# Side-chain changes in a minibinder against a Vibrio PAS domain-containing protein

The starting design was a 69-residue minibinder with two helices lying against a PAS domain-containing protein from Vibrio.

Target sequence: MMNKEPNNQLPSLQEFLDSLDEHVWLKDLNGVYVLCNKAVEQAWNKKKSHIVGSTDEQLFGAELAQKFIEADQWVVDQKRPLVTDRCSQLTSNEQQHWYETSKSPVYSTDGHTLLGVLGMTRDISRYRQLENQLNLTTQIFNHSREGDVITDAQANIISVNVAFSVIT

Starting binder: SKEDEHIILQIMGILLGNMAENIAILARNPNQELIKENKEYIRKLKRFSKEFEKTLEEDEKALDEIEKQ

Backbone model:
Amino acid sequence: MMNKEPNNQLPSLQEFLDSLDEHVWLKDLNGVYVLCNKAVEQAWNKKKSHIVGSTDEQLFGAELAQKFIEADQWVVDQKRPLVTDRCSQLTSNEQQHWYETSKSPVYSTDGHTLLGVLGMTRDISRYRQLENQLNLTTQIFNHSREGDVITDAQANIISVNVAFSVIT
Amino acid sequence: SKEDEHIILQIMGILLGNMAENIAILARNPNQELIKENKEYIRKLKRFSKEFEKTLEEDEKALDEIEKQ
């Protein structure tokens, strides 16, 4: 529920979320969406009133929902963030887009109760393009220094997919 | 609510981490349009940080008044 006071307070959660370019959503432990921002509504072409209260299966169908459920469950089980990259591919000649999604556990303020999983997605296409321009010249020099981080990310990103391209 | 405030702070942390990644890439691959866009986004994030700091200052003033009772 939005709580707006005119003086000496942070913006409401929804006002803050709707100011962001990133796609932001929160699901409870039953996989039910409890909030999302305007960027999500635009990206999924669905109204917040339809998204909130729904599950991934209701919104996207069983097959795609299973992939999201597995990622969310990993976050719940491991109690740490999961970051994945994905490429969206349209059926037309349109340029591919790269998205980065982070999923993070959200706890009650006293730290004792896991409330749900926070999801955030951003478009990283232009950053991927810049890195690809340099990729051939720096790939060898940086590979060994990024080993531990890359290995962990690769192990955690086994669910990297084109799921958002099907939705959007 | 306090949970709402914590969620806002958690999201801010993620946004700052994303900014650090963007800056590292841009340091190796300068791009003027992306630099400008990131500067604009930093200004937005600074506004939210300033509002949060102001709230803490008002809370401190409130505690000072209670202490005088």

Binder helix 1 laid hydrophobic side chains over target Leu13, Phe16, Leu118 and Met120, then ran on to target Arg122, Tyr127 and Glu131. Helix 2 came back past target Arg126, Glu22 and Phe16. All structures and binding effects here were computed, not measured, and may be mistaken.

Each trial changed the parent sequence, meaning the best design so far. Residues belong to the binder unless marked as the target's.

## Trial 1: p.Ile8Leu and p.Leu9Glu

In helix 1, Ile8 rested against target Leu13 and Phe16, while Leu9 had no lasting contact. Introducing both changes improved predicted binding, and this became the parent sequence. Leu8 kept only target Phe16, and Glu9 stayed off the interface. His6 and Tyr41 gained hydrogen bonds to the target backbone at Tyr107 and Asp21, respectively, so the benefit may have been indirect.

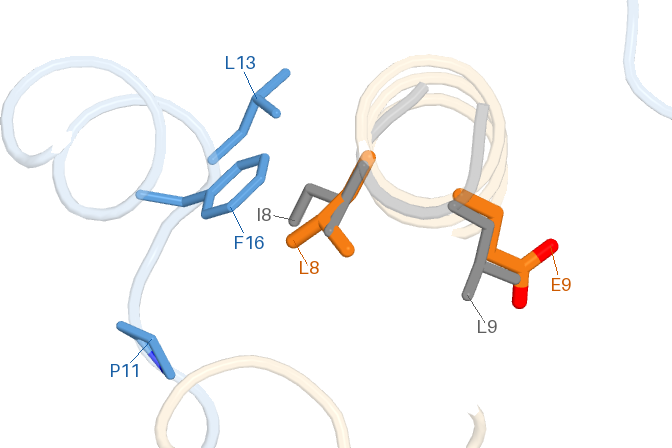
p.Ile8Leu and p.Leu9Glu near target Pro11, Leu13 and Phe16, with old side chains gray, new ones orange and target residues blue. In every panel, a dashed line is a polar contact in that particular model; the text goes by what most predictions agree on, which may be fewer bonds.

## Trial 2: p.Leu26Arg and p.Phe48Leu

Leu26 in helix 1 touched target Tyr127, and Phe48 in helix 2 covered target Pro11, Phe16 and Ser19. This binder was a far weaker predicted hit than the parent sequence. Arg26 found no stable partner, Leu48 retained only target Phe16, and the binder shifted. Losing hydrophobic packing at both ends probably unsettled it.

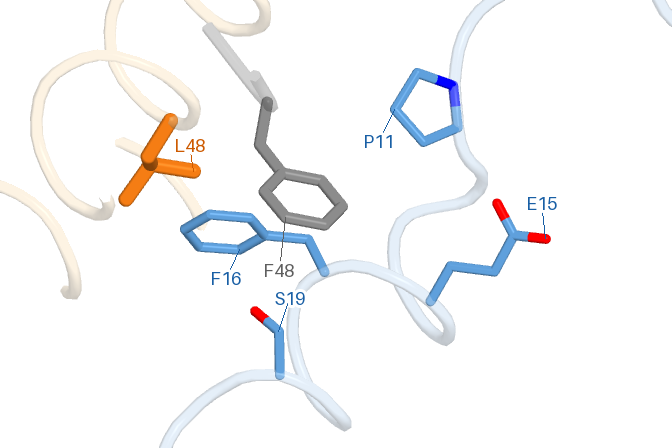
p.Phe48Leu with target Pro11, Phe16 and Ser19.

## Trial 3: p.Gln10Ser and p.Asn18Met

Let's talk about helix 1, where Gln10 hydrogen-bonded to the backbone of target Pro105 and touched target Leu118, and Asn18 met target Arg122. The changes hurt predicted binding. Met18 added target Met120, but Ser10 only grazed the surface, apparently too short to reach the backbone.

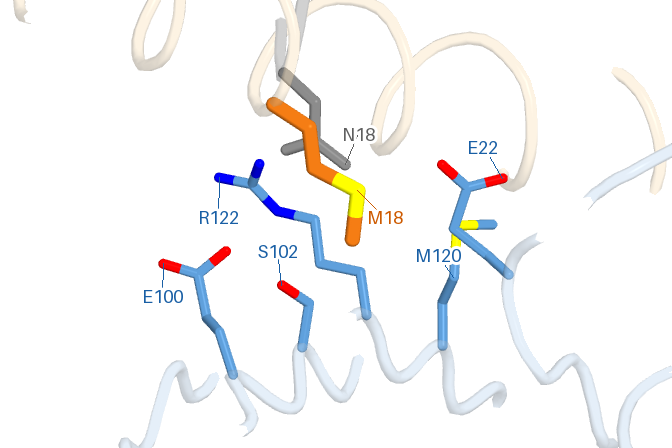
p.Asn18Met with target Met120 and Arg122.

## Trial 4: p.Glu3Asp and p.Leu8Tyr

Early in helix 1, Glu3 brushed target Thr109 and Leu115, and Leu8 sat on target Phe16. The pair appeared to leave modelled binding about the same. Asp3 hydrogen-bonded to target Thr109, and Tyr8 kept target Phe16. New hydrogen bonds at an edge may do little more than replace bonds to water.

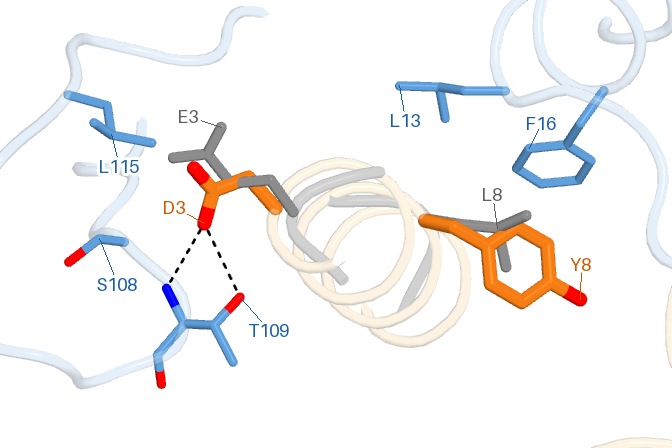
p.Glu3Asp and p.Leu8Tyr with target Phe16, Thr109 and Leu115.

## Trial 5: p.Leu34Glu and p.Lys50Met

Leu34 in helix 2 lay against target Arg126 and Tyr127, while loop residue Lys50 had no regular partner. Making these changes brought a predicted decline in binding. Met50 stayed uninvolved. Glu34 gained a salt bridge to target Arg126 and a hydrogen bond to target Tyr127, but Asn22 lost its own bond to that tyrosine. Partly burying a carboxylate may have cost more than it returned.

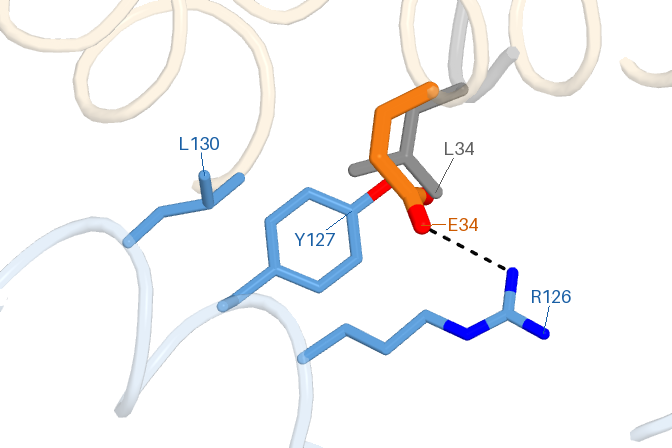
p.Leu34Glu with target Arg126, Tyr127 and Leu130.

## Trial 6: p.Gln10Arg and p.Tyr41Val

Gln10 held the backbone of target Pro105, and Tyr41 in helix 2 hydrogen-bonded to target Glu22 and the Asp21 backbone. The variant was a weaker predicted hit than the parent sequence. Arg10 leaned on target Ser104 and Leu118 without the backbone bond, and Val41 lost touch. Either loss of polar anchoring could have been responsible.

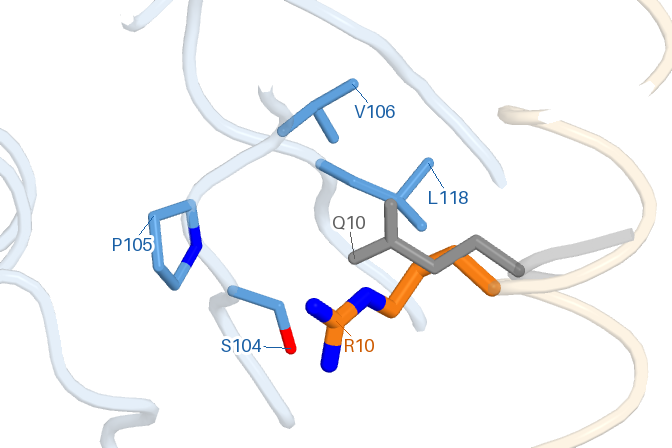
p.Gln10Arg with target Ser104, Pro105 and Leu118.

## Trial 7: p.Asn22Ser and p.Leu34Glu

Consider Asn22 in helix 1, which hydrogen-bonded to target Arg122 and Tyr127, and Leu34, which flanked the same tyrosine. Replacing them hurt computed binding. Ser22 let go of target Arg122, and Glu34 paired with target Arg126 but left the tyrosine. Poorer packing around that ring was a plausible cause.

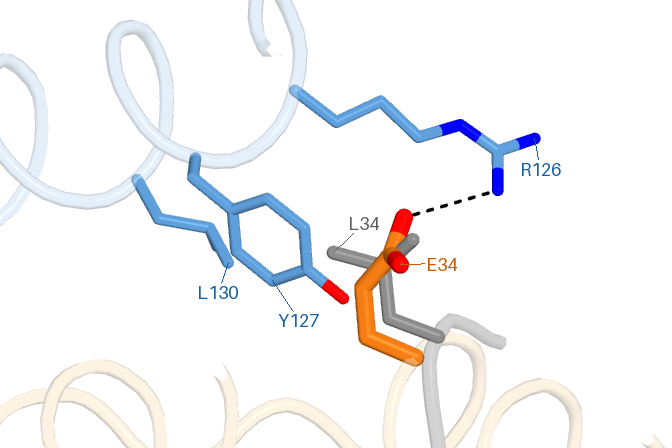
p.Leu34Glu beside target Arg126 and Tyr127.

## Trial 8: p.Ile11Lys and p.Ile25Asn

In helix 1, Ile11 nestled among target Phe16, Leu118 and Met120, and Ile25 met target Tyr127 and Glu131. The changes appeared to impair predicted binding severely. The binder could not be placed reliably, so no new contacts could be read. A charge in the hydrophobic patch was my main suspect, though Asn25 may have contributed.

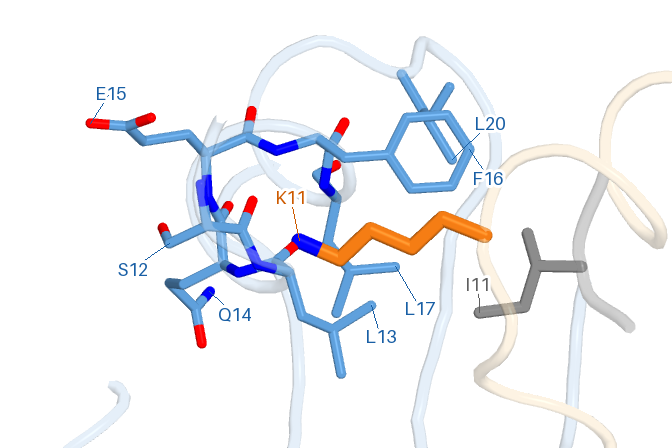
p.Ile11Lys overlaid on the parent sequence's pose, near target Leu13, Phe16 and Leu20.

## Trial 9: p.Ile25Asp and p.Leu45Phe

Ile25 contacted target Tyr127 and Glu131, while Leu45 in helix 2 skimmed target Phe16 and Leu20. Introducing the pair lowered predicted binding. Phe45 settled against both those hydrophobic residues, but Asp25 kept only the tyrosine. An acid near target Glu131 may have outweighed the added packing.

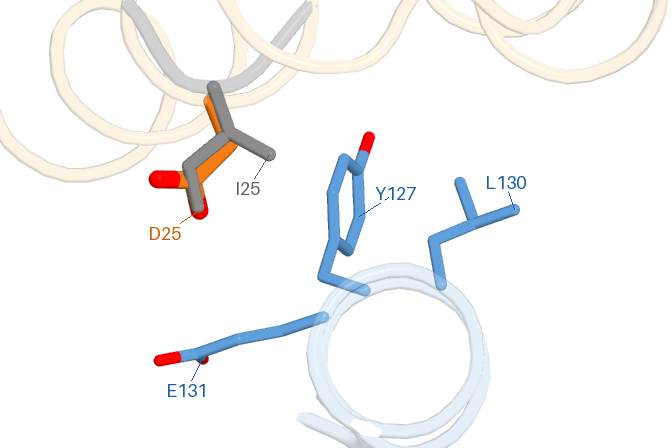
p.Ile25Asp with target Tyr127, Leu130 and Glu131.

## Trial 10: p.Ile7Met and p.Leu34Glu

Ile7 in helix 1 touched target Leu13, and Leu34 touched target Arg126 and Tyr127. This binder was modelled as a weaker hit than the parent sequence. Met7 reached further, adding target Leu26, Val106 and Leu118, while Glu34 again bonded to target Tyr127 as Asn22 let go. Glu34 was the common thread in these declines, although it was never tested alone.

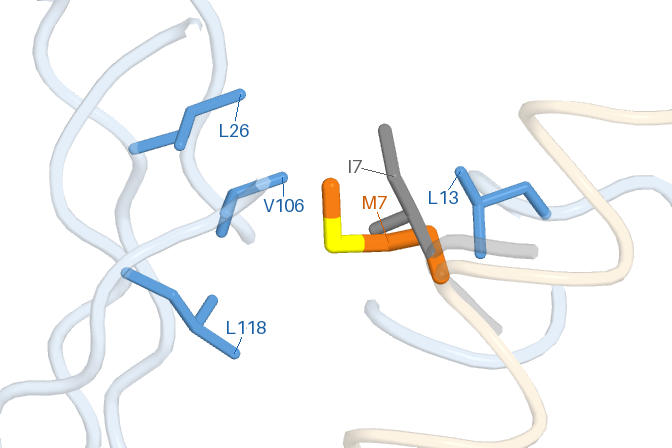
p.Ile7Met with target Leu13, Leu26, Val106 and Leu118.

## Trial 11: p.Asn31Thr and p.Tyr41Lys

Let's turn to loop residue Asn31, which rested on target Leu130, and Tyr41, which bonded to target Asp21 and Glu22. These changes helped predicted binding, and the variant became the parent sequence. Thr31 made only glancing contact, while Lys41 formed a salt bridge with target Glu22. A positive charge probably suited this acidic spot, though the changes were not separated.

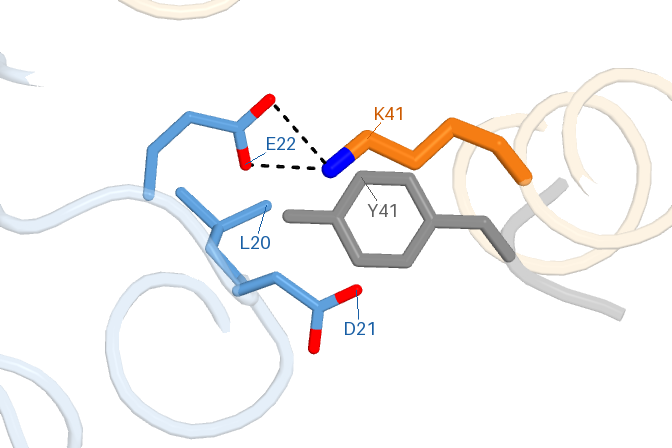
p.Tyr41Lys with target Leu20, Asp21 and Glu22.

## Trial 12: p.Ile25Arg and p.Phe48Pro

Ile25 now touched target Tyr127, Leu130 and Glu131, and Phe48 still covered target Pro11, Phe16 and Ser19. The changes appeared to have no real effect on computed binding. Arg25 formed a salt bridge with target Glu131, perhaps offset by repulsion from target Arg122. Pro48 kept target Pro11 and Phe16. That tolerance hinted that Arg26 had been the larger problem in trial 2.

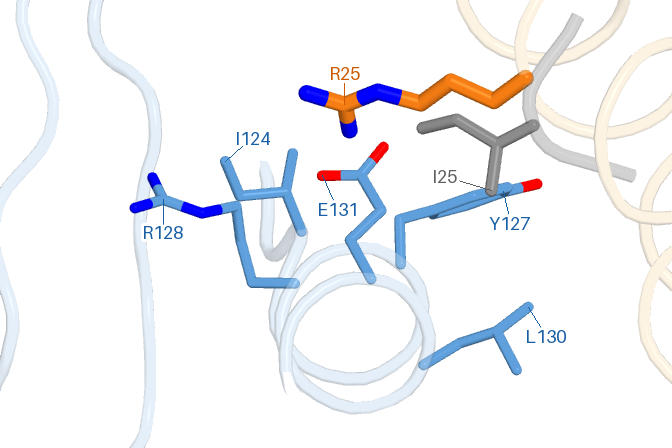
p.Ile25Arg with target Tyr127, Leu130 and Glu131.

## Trial 13: p.Lys2Glu and p.Leu8Tyr

Lys2, near the start of helix 1, grazed target Thr109, and Leu8 lay on target Phe16. Introducing both changes gave no clear shift in predicted binding. Glu2 settled on that threonine, and Tyr8 added target Met2. Position 8 again seemed to have room for a ring without needing one.

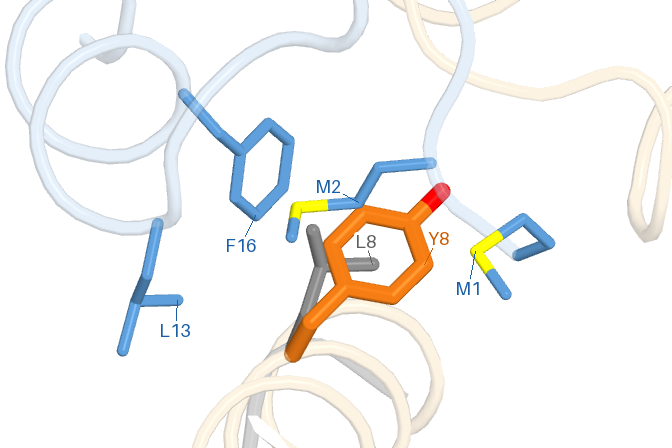
p.Leu8Tyr with target Met2, Leu13 and Phe16.

## Trial 14: p.Leu34Arg and p.Arg47Glu

In helix 2, Leu34 sat against target Arg126 and Tyr127, and Arg47 brushed target Pro11. The result was a far weaker predicted hit than the parent sequence. Arg34 lost the tyrosine and put its charge beside target Arg126, while Glu47 had no lasting contact. With either charge faring poorly, position 34 probably needed hydrophobic packing.

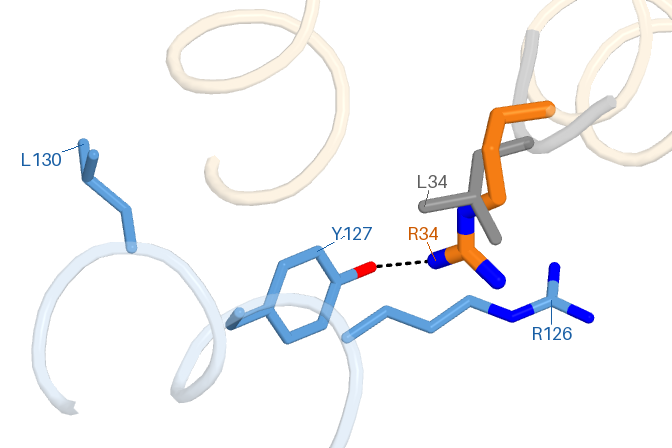
p.Leu34Arg with target Arg126, Tyr127 and Leu130.

## Trial 15: p.Asn29Arg and p.Glu37Met

Take Asn29 in the loop, which touched target Leu130, and Glu37 in helix 2, which formed a salt bridge with target Arg126. Changing them hardly altered predicted binding. Arg29 added target Leu134 and a hydrogen bond to target Gln133, while Met37 gave up the bridge. Gain and loss may have cancelled.

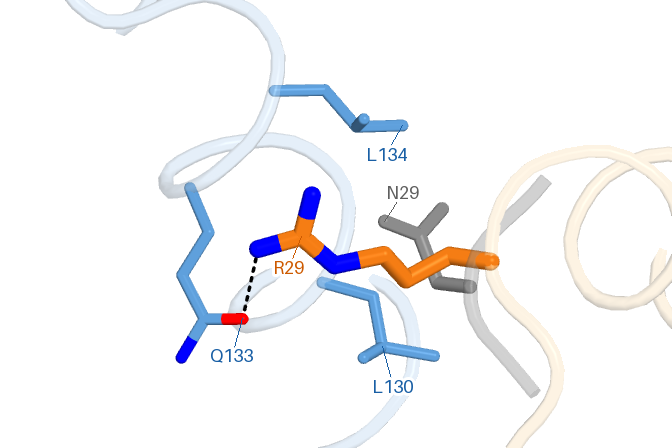
p.Asn29Arg with target Leu130, Gln133 and Leu134.

## Trial 16: p.Leu15Ile and p.Arg28His

In helix 1, Leu15 contacted target Phe16, Leu20, Glu22 and Met120, and Arg28 paired with target Glu131. The changes appeared neutral for modelled binding. Ile15 retained target Leu20 and Met120, and His28 merely skimmed target Leu134. The remaining packing seemingly sufficed, and the peripheral salt bridge may have mattered little.

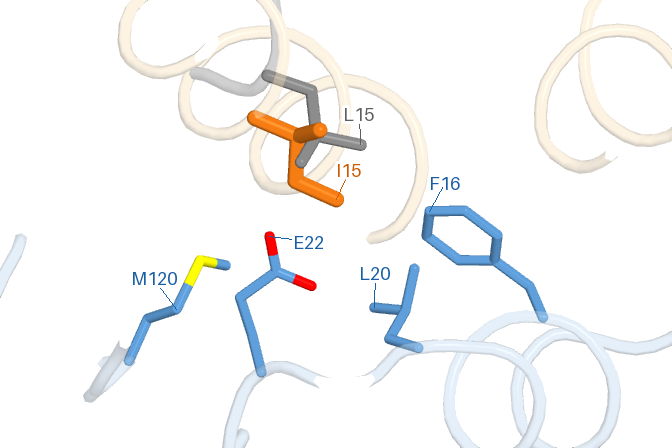
p.Leu15Ile with target Phe16, Leu20, Glu22 and Met120.

## Trial 17: p.His6Phe and p.Arg47Gln

His6 in helix 1 bonded to the backbone of target Tyr107 and touched target Thr109, while Arg47 grazed target Pro11. Introducing these changes left predicted binding about level. Phe6 lay along target Tyr107, Ser108 and Thr109, and Gln47 stayed marginal. Gln10 moved its backbone bond from target Pro105 to Tyr107, possibly compensating for the histidine.

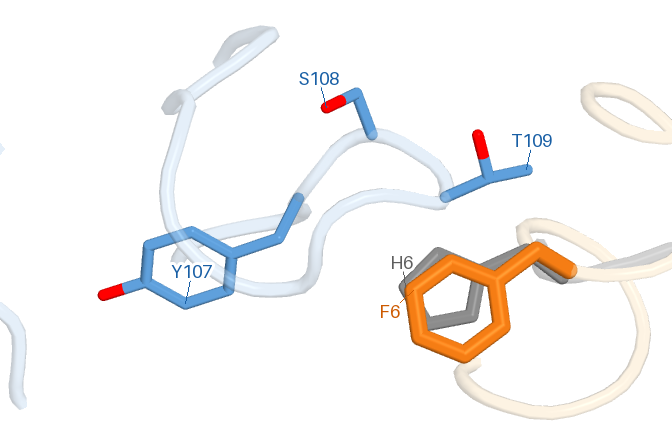
p.His6Phe with target Tyr107, Ser108 and Thr109.

## Trial 18: p.His6Ser and p.Asn22Asp

His6 held the backbone of target Tyr107, and Asn22 bonded to target Arg122 and Tyr127. This binder was predicted to be a hit comparable to the parent sequence. Ser6 touched target Thr109, and Gln10 again switched to target Tyr107. Asp22 stayed against target Tyr127 and formed a salt bridge with target Arg122, perhaps preserving a link that Ser22 had lost.

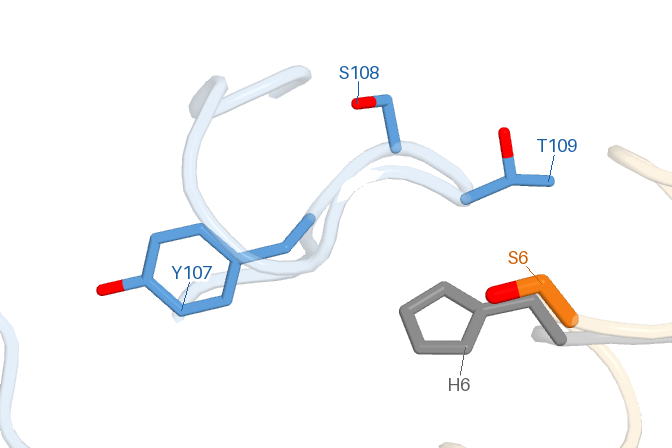
p.His6Ser with target Tyr107, Ser108 and Thr109.

## What this target wanted from a binder

The best design came from trial 11 and carried p.Ile8Leu, p.Leu9Glu, p.Asn31Thr and p.Tyr41Lys. It was predicted to bind far better than the start, with a confidently modelled interface.

Final binder: SKEDEHILEQIMGILLGNMAENIAILARNPTQELIKENKEKIRKLKRFSKEFEKTLEEDEKALDEIEKQ

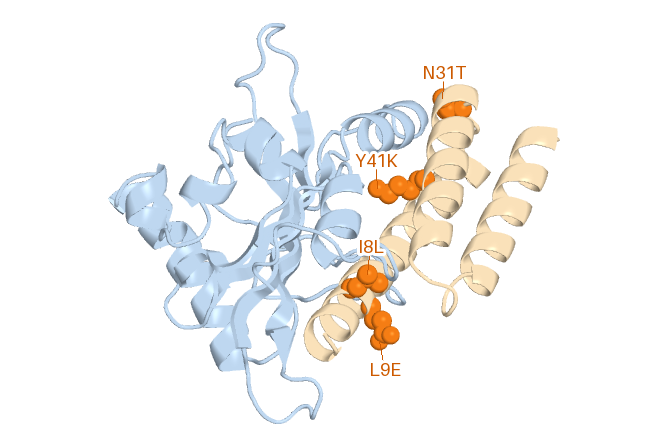
The final complex, with the target pale blue, the binder pale orange and side chains that differ from the start as orange spheres.

Because changes came in pairs, these preferences are inferences. The predictions favored a hydrophobic face on helix 1, centered on Ile11 and supported by positions 7, 8, 12, 14 and 15, over target Leu13, Phe16, Leu118 and Met120. They also favored leucines at 26 and 34 around target Tyr127. The preferred polar anchors were Gln10 on the target backbone, asparagine or aspartate at 22 beside target Arg122, and Lys41 opposite target Glu22.

Positions 2, 3, 6, 28, 29 and 37 tolerated the replacements tried, and extra contacts there brought no net gain. The predictions argued against a charge at 34, a positive charge at 11 or 26, serine or arginine at 10, and short polar side chains at 25, where isoleucine or arginine sat comfortably.